# Swapping side chains in a minibinder against a Flavobacterium lipocalin-like protein

The surface covered by the binder on this Flavobacterium lipocalin-like protein has three parts: an N-terminal helix rich in leucine and phenylalanine, strands that mix aromatic and polar side chains, and loops bearing several charges.

Target sequence: MKKTTLLLLVLFSLFSCEEDVKFNNPSIQGMKNNVFWRAVDSRATLLSDGSLLIEAYTANEVLTLKTSSNNLDLYQLGQNNLETAVFLSSKEGNQVMYRTGTDIGAGQIIIEKYDEINKTVTGTFKFNAKNIDAFELVDPILSLQQGVFYKIPVGLQIP

Starting minibinder, 64 residues: SEEELEEILEEFLEEYVENGKDEPVIIDKNDNPAFFLINDGYVYISYKGKEYKIPLEEALKLLQ

A model of the two together, with the target as the first chain:
């Protein structure tokens, strides 16, 4: 009986227009300014200095996470320019950039698994980033919370 | 299927209720990931190419 009740709720949801999104495993998602946000494409790059870049895309947005290594660790954001989060939005013909850096924003990136065999990276992130060109009438803060990146393919960067 | 969704959602909710864990990723029996997020009284789910937004109170009825 309990499962029937939830099944009915899900069935009613499915009677409305269903959007089939091409689901790629990997996935990057979270809550952006308290609104669910999920990338439609993603990739990671292991740089020659051992840094890791994780990039996530929508039609008009690019999220870039950078860690100073690919070790399974917690990387603090807002403390330096080696571990950073950058969010670029190109909505309404305007390009807006939010970032963390030394004394700018706060947060973390956690690498939970680095699969050397399958060349993927998995972990979590959360941050508050600042629009470095903000005016008083523009929201100067972007909050991305409860972030997950899952089995993101890692390629090598040619130096 | 709706049955697969209910099974994996119930697994997530059991961990959430019993252990205080909101694991962001749970793998189904066929090696498909399900992504879970709880925010503002809702469970957000991405699973097998579909997205769902279910009130947490309604989702918790699976455990009753």
């Amino acid at each position: 009986m309990k499962k029937t009740t939830l099944l009915l709720l899900v069935l009613f949801s499915l009677f409305s227009c269903e959007e089939d999104v091409k689901f790629n495993n990997p996935s990057i998602q979270g809550m952006k300014n308290n609104v669910f946000w999920r990338a439609v494409d993603s990739r990671a790059t292991l740089l020659s200095d051992g840094s890791l870049l994780i990039e996530a895309y929508t039609a008009n947005e690019v999220l870039t996470l950078k860690t100073s290594s690919n070790n399974l660790d917690l990387y603090q954001l807002g403390q330096n320019n080696l571990e950073t989060a950058v969010f670029l939005s190109s909505k309404e013909g305007n390009q807006v950039m939010y970032r963390t850096g030394t004394d700018i924003g706060a947060g973390q990136i956690i690498i939970e698994k680095y699969d050397e065999i399958n060349k993927t990276v998995t972990g979590t992130f959360k941050f508050n980033a600042k629009n470095i060109d903000a005016f008083e009438l523009v929201d100067p803060i972007l909050s991305l919370q409860q972030g997950v990146f899952y089995k993101i393919p890692v390629g090598l960067q040619i130096p | 299927s709706e049955e697969e969704l209910e099974e994996i959602l119930e697994e997530f909710l059991e961990e959430y209720v019993e252990n205080g864990k909101d694991e962001p990723v749970i793998i189904d029996k066929n090696d498909n990931p399900a992504f879970f997020l709880i925010n503002d009284g809702y469970v957000y789910i991405s699973y097998k190419g579909k997205e769902y937004k279910i009130p947490l109170e309604e989702a918790l009825k699976l455990l009753q």

All structures and binding outcomes here are computed, not measured. Swaps are always in the binder, and each mutant is compared with the baseline, the best design so far.

## Glu23→Val

Glu23→Val, in strand 1, underperforms in silico. A charge gives way to a branched hydrocarbon, but neither design docks reliably, so no contacts explain the loss.

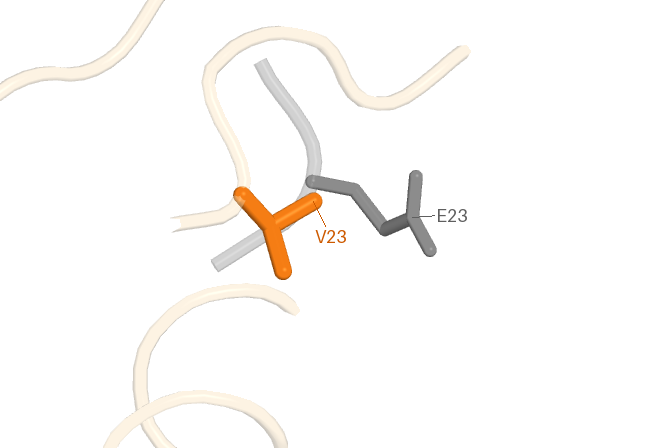
Glu23→Val, with the old side chain gray and the new one orange; target residues, blue in close-ups, are too distant to appear. Throughout, dashed lines are the polar contacts of just the one model drawn; the description keeps to bonds found in a majority of the models.

## Leu37→Gln

The predicted effect of Leu37→Gln is negative. Strand 2 may need a hydrophobic side chain here, though the placement of both designs is too uncertain to tell.

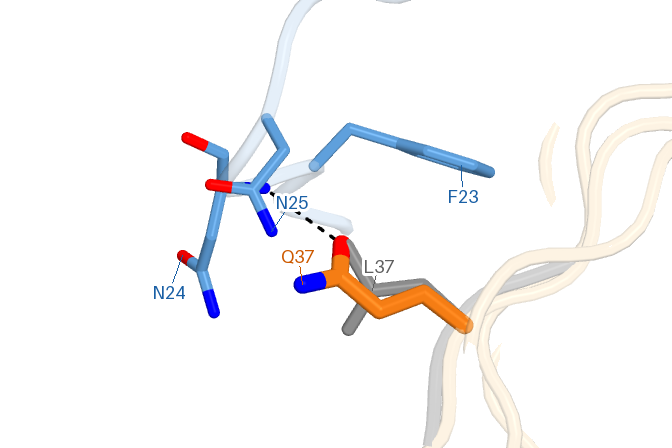
Leu37→Gln, with the old binder laid onto the new pose, near target Phe23, Asn24 and Asn25.

## Ile27→Glu

Ile27→Glu outperforms the starting design in silico and becomes the baseline. The binder now has a defined pose, in which Glu27 on strand 1 hydrogen-bonds to target Tyr150 and forms a salt bridge with target Lys151. Isoleucine can do neither, so the carboxylate probably helps fix the binder's position.

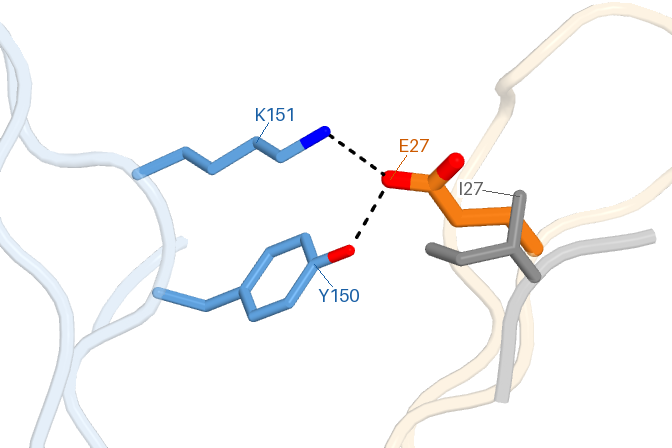
Ile27→Glu beside target Tyr150 and Lys151.

## Phe35→Asp

Phe35→Asp has a strongly negative predicted effect. The strand 2 ring lies against target Ser27, Gln29 and Tyr150, whereas the mutant has no reliable placement. A short, charged side chain presumably covers this patch poorly and is costly to bury.

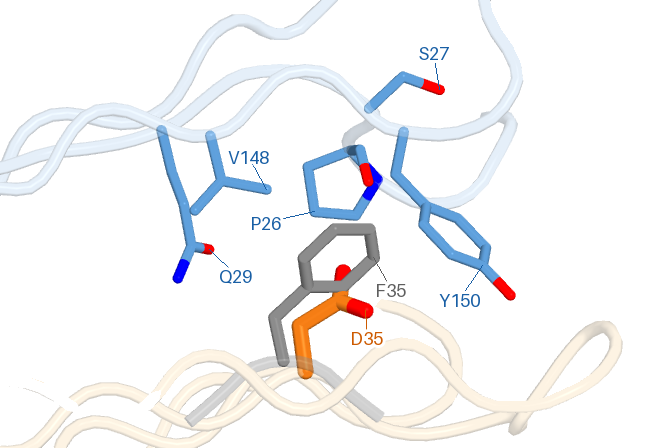
Phe35→Asp laid onto the earlier pose, near target Ser27, Gln29, Val148 and Tyr150.

## Tyr52→Phe

Tyr52→Phe leaves the prediction about level and is not kept. In strand 4, tyrosine has no consistent partner, while phenylalanine meets target Leu11. The pose shifts, bringing binder Ile54 against target Val10 and binder Leu62 against target Lys3. Added contacts need not mean a better design.

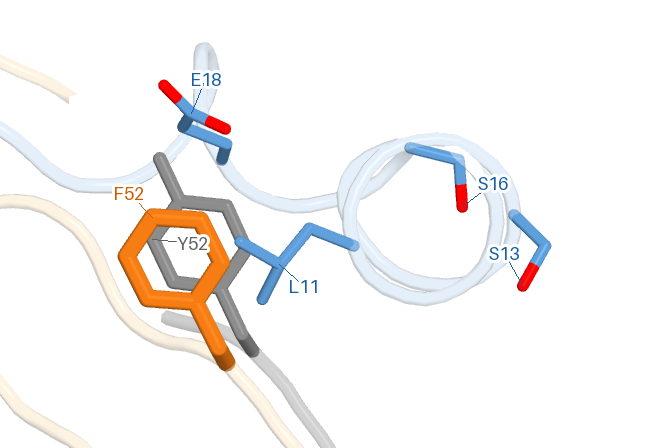
Tyr52→Phe with target Leu11, Ser13, Ser16 and Glu18.

## Tyr44→Glu and Glu51→Tyr

Together, Tyr44→Glu and Glu51→Tyr underperform badly in silico. In the baseline, Tyr44 on strand 3 rests against target Phe36, and Glu51 on strand 4 forms a salt bridge with target Arg38, despite lying near target Glu19. The mutant's docking becomes uncertain, which could reflect loss of the aromatic contact, the ion pair or both.

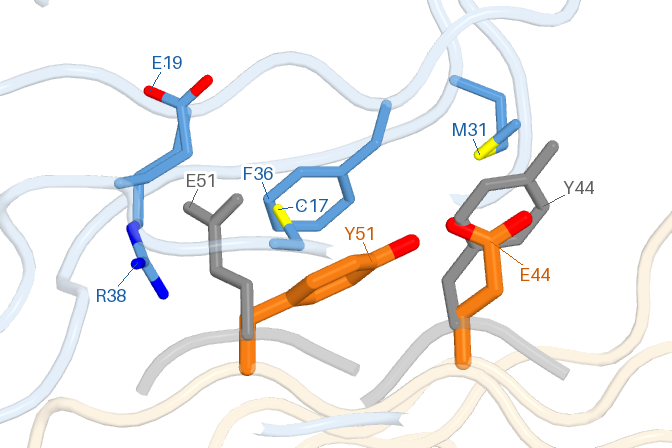
Tyr44→Glu and Glu51→Tyr among target Glu19, Met31, Phe36 and Arg38.

## Leu37→Tyr and Ile38→Leu

For Leu37→Tyr with Ile38→Leu, the predicted effect is strongly negative. Leu37 fits against target Gly30, Met31, Phe36 and Gln146, and its strand 2 neighbour Ile38 makes a backbone hydrogen bond to that glutamine. No dependable pose survives. Tyrosine may be too bulky, or leucine may support the strand less well.

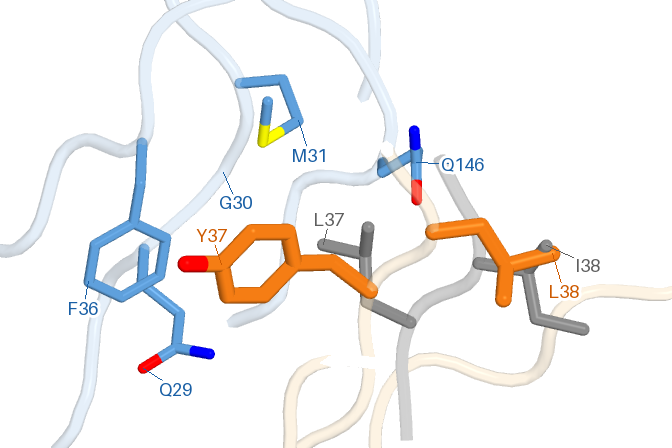
Leu37→Tyr and Ile38→Leu with target Gly30, Met31, Phe36 and Gln146.

## Asp40→Gln

The loop swap Asp40→Gln has a positive predicted effect and is carried forward. Aspartate makes no lasting contact, but glutamine, in a shifted pose, hydrogen-bonds to the backbone of target Asn34. Its longer reach and ability to donate a hydrogen bond may account for the gain.

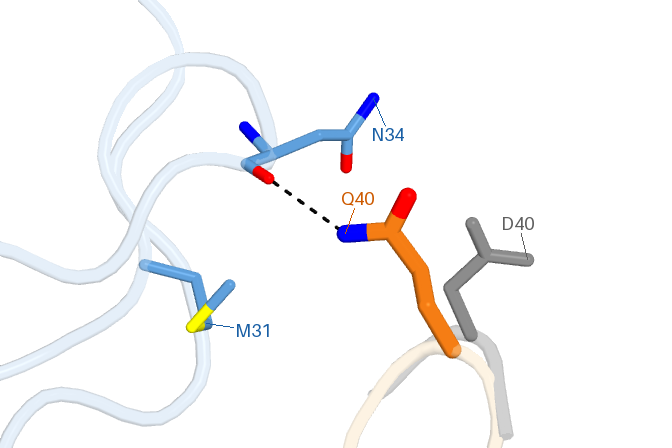
Asp40→Gln near target Met31 and Asn34.

## Glu23→Val and Pro24→Gln

Glu23→Val with Pro24→Gln outperforms the baseline by a wide margin in silico, and both swaps are kept. The pose shifts: Glu23 lies against target Val148, whereas Val23 meets target Gln146. Neither residue at binder position 24 steadily contacts the target.

Valine favors strands, and replacing proline restores a backbone NH, so strand 1 may become more regular. Neither swap can take sole credit, and Glu23→Val alone is unfavorable in the starting design.

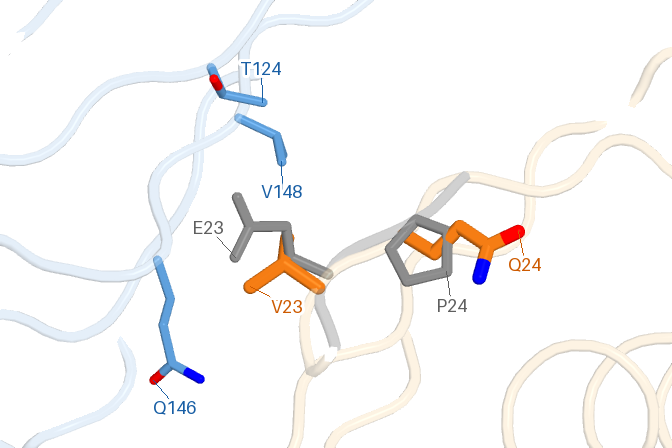
Glu23→Val and Pro24→Gln with target Thr124, Gln146 and Val148.

## Glu51→Lys

Glu51→Lys underperforms sharply in silico. Glu51 sits near the like charge of target Glu19, so reversal looks attractive, yet the mutant finds no trustworthy pose. Repulsion from target Arg38, its partner in an earlier pose, is possible, but the baseline's contacts do not explain the result.

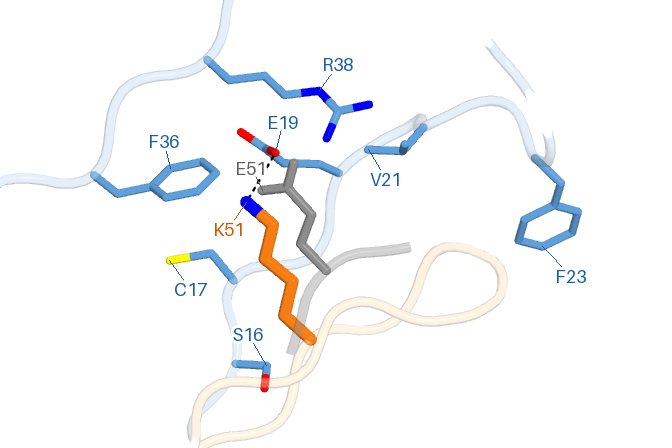
Glu51→Lys with target Glu19, Val21, Phe36 and Arg38.

## Tyr52→Phe in the current baseline

Repeated in this background, Tyr52→Phe is neutral in silico. Both rings lean on target Phe12, suggesting that the hydroxyl contributes little. Tyrosine stays.

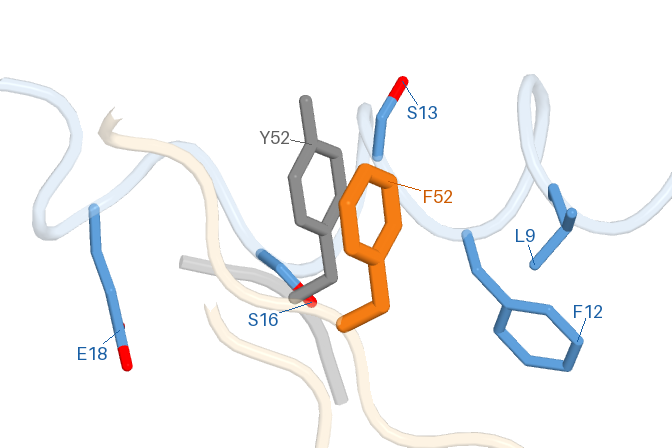
Tyr52→Phe near target Leu9, Phe12 and Ser13.

## Leu9→Asn

The predicted effect of Leu9→Asn, in helix 1, is large and negative. Leucine nestles against target Leu8, while asparagine only grazes target Thr5. As the pose shifts, binder Lys48 and Glu51 reach target Phe23 and Phe36, respectively, but binder Leu37 leaves target Gly30 and binder Gln40 loses its bond to target Asn34. This hydrophobic residue seems to help position the whole binder.

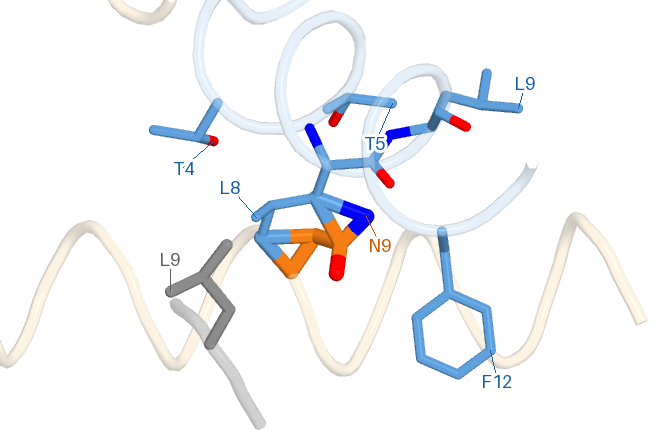
Leu9→Asn with target Thr5, Leu8 and Phe12.

## Glu6→Asp and Glu58→Phe

Glu6→Asp plus Glu58→Phe makes little predicted difference, and the baseline stands. In helix 1, Glu6 hydrogen-bonds to target Thr5 and contacts target Leu8; the shorter Asp6 meets target Leu7 in a shifted pose. Position 58, in helix 2, only skims the target helix with either residue, so the new ring probably buries little surface.

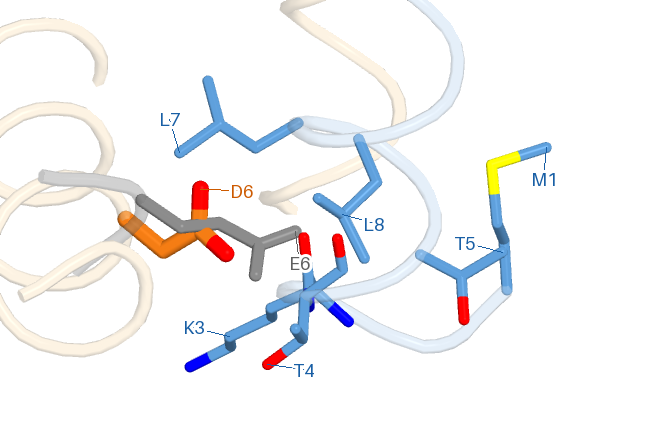
Glu6→Asp beside target Thr5, Leu7 and Leu8.

## Phe35→Ser and Asn39→Gly

The mutant carrying Phe35→Ser and Asn39→Gly underperforms severely in silico. Phe35 covers target Gln29, Val148 and Tyr150, while Asn39 touches target Met31 and hydrogen-bonds to target Gln146. Shrinking both leaves the binder without a credible pose. This fits a central role for strand 2, without showing which swap matters more.

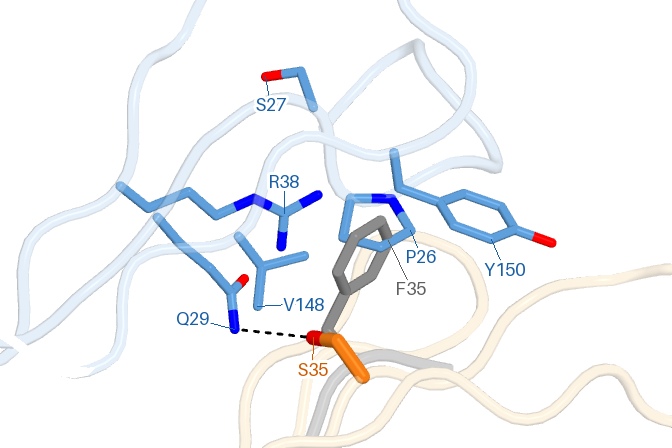
Phe35→Ser with target Gln29, Val148 and Tyr150.

## Glu2→Asp

With Glu2→Asp the prediction is essentially unchanged, so glutamate remains. Contact with target Leu9 gives way to a glancing touch on target Phe12. The tip of helix 1 appears to accept either acid.

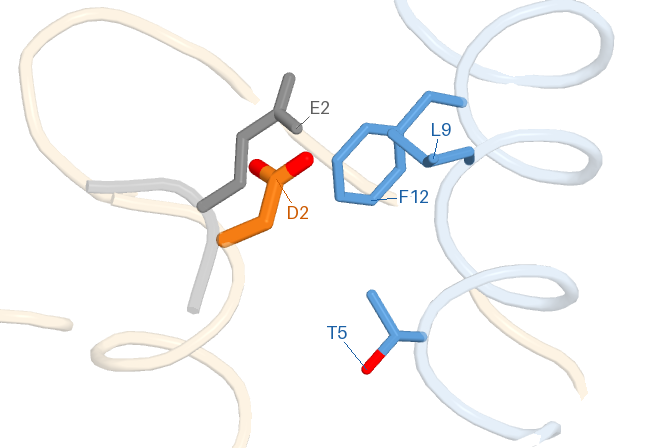
Glu2→Asp near target Thr5, Leu9 and Phe12.

## Tyr52→Gln and Lys53→Met

Combining Tyr52→Gln and Lys53→Met has a negative predicted effect. Tyr52 rests on target Phe12 and Lys53 brushes target Phe15; after a shift in pose, neither replacement holds a contact. The cost could come from a polar amide at 52 or the lost charge at 53.

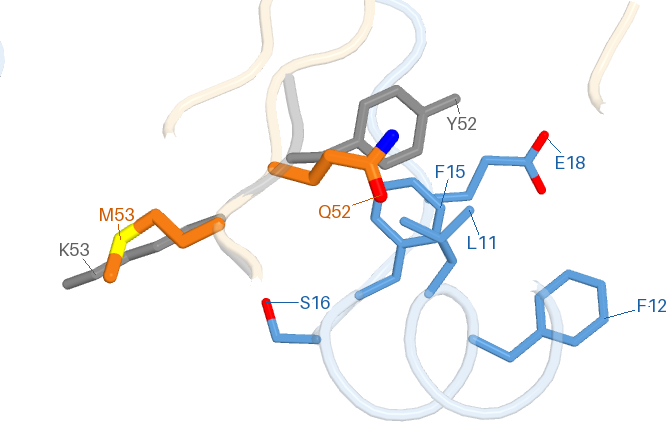
Tyr52→Gln and Lys53→Met with target Phe12, Phe15 and Glu18.

## Tyr52→Leu

Tyr52→Leu roughly ties with the baseline in silico and is not adopted. The pose moves, and leucine gives up the contact with target Phe12 without finding another. That contact therefore seems dispensable, and its loss alone is unlikely to explain the preceding mutant.

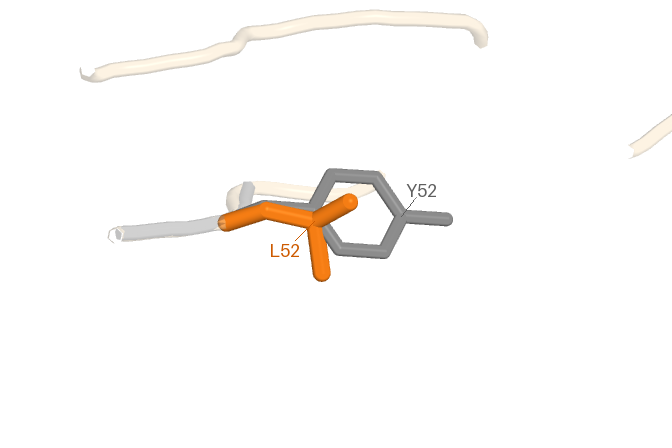
Tyr52→Leu, with the old binder laid onto the new pose and no target residue near enough to draw.

## Val23→Leu and Leu62→Phe

The predicted effect of Val23→Leu with Leu62→Phe is neutral, and neither is kept. Position 23 still meets target Gln146, while position 62, in helix 2, moves from target Leu8 to Leu6. In the shifted pose, binder Asp22 gains a backbone hydrogen bond to target Gln146 and binder Leu37 parts from target Gly30. These changes may offset one another.

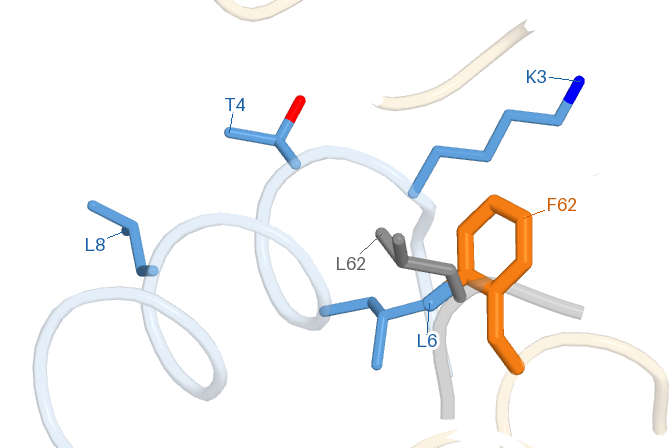
Leu62→Phe near target Lys3, Thr4, Leu6 and Leu8.

## Glu58→Met

Glu58→Met performs on a par with the baseline in silico and is not retained. Glutamate lightly touches target Leu7 and Leu11, whereas methionine settles against the latter. The hydrophobic match looks better, but the contacts do not explain why it brings no gain.

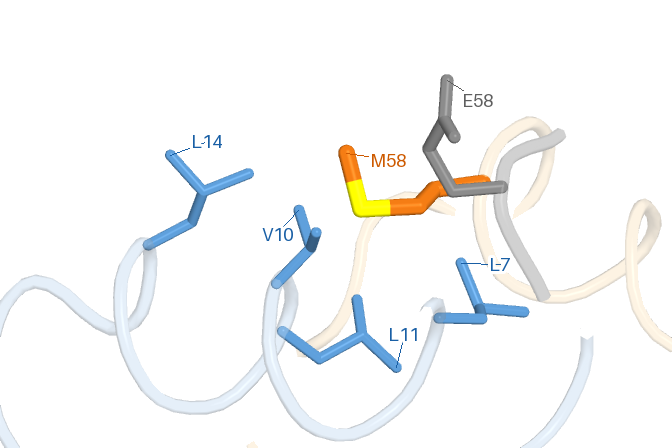
Glu58→Met with target Leu7, Val10, Leu11 and Leu14.

## The resulting design

The best design carries Glu23→Val, Pro24→Gln, Ile27→Glu and Asp40→Gln. It far outperforms the start in silico, and its interface is confidently predicted.

Final sequence: SEEELEEILEEFLEEYVENGKDVQVIEDKNDNPAFFLINQGYVYISYKGKEYKIPLEEALKLLQ

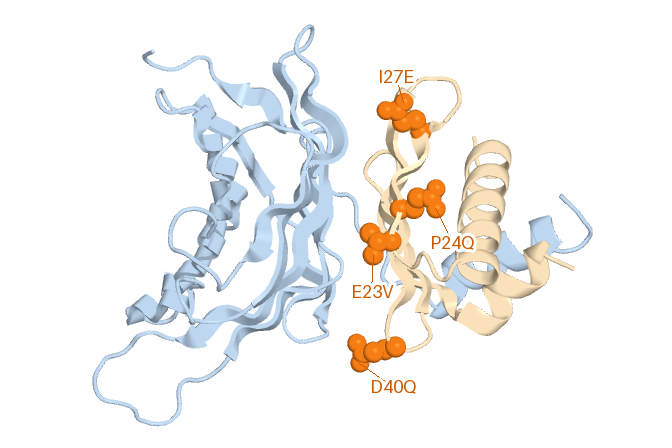
The final complex, with the target pale blue, the binder pale orange and side chains that differ from the start as orange spheres.

## What this target wants from a binder

The predictions favor a binder sheet with a hydrophobic centre: an aromatic ring at 35 against target Val148 and Tyr150, and leucine at 37 and tyrosine at 44 against target Met31 and Phe36. Support for Tyr44 comes only from its contacts and a double swap. Binder Leu9 adds a hydrophobic anchor on the target helix.

Around that centre, they favor polar side chains with reach: glutamate at 27 for target Tyr150 and Lys151, and glutamine at 40 for the backbone of target Asn34. Binder Val23 and Gln24 are favored as a pair, and Glu51 is best retained despite its acidic neighbour.

The predictions argue against small polar residues at binder positions 9 and 35, glutamine at 37 and lysine at 51. Extra hydrophobic bulk at 58 or 62 brings no computed benefit in the mutants tried, while position 52 accepts tyrosine, phenylalanine or leucine about equally.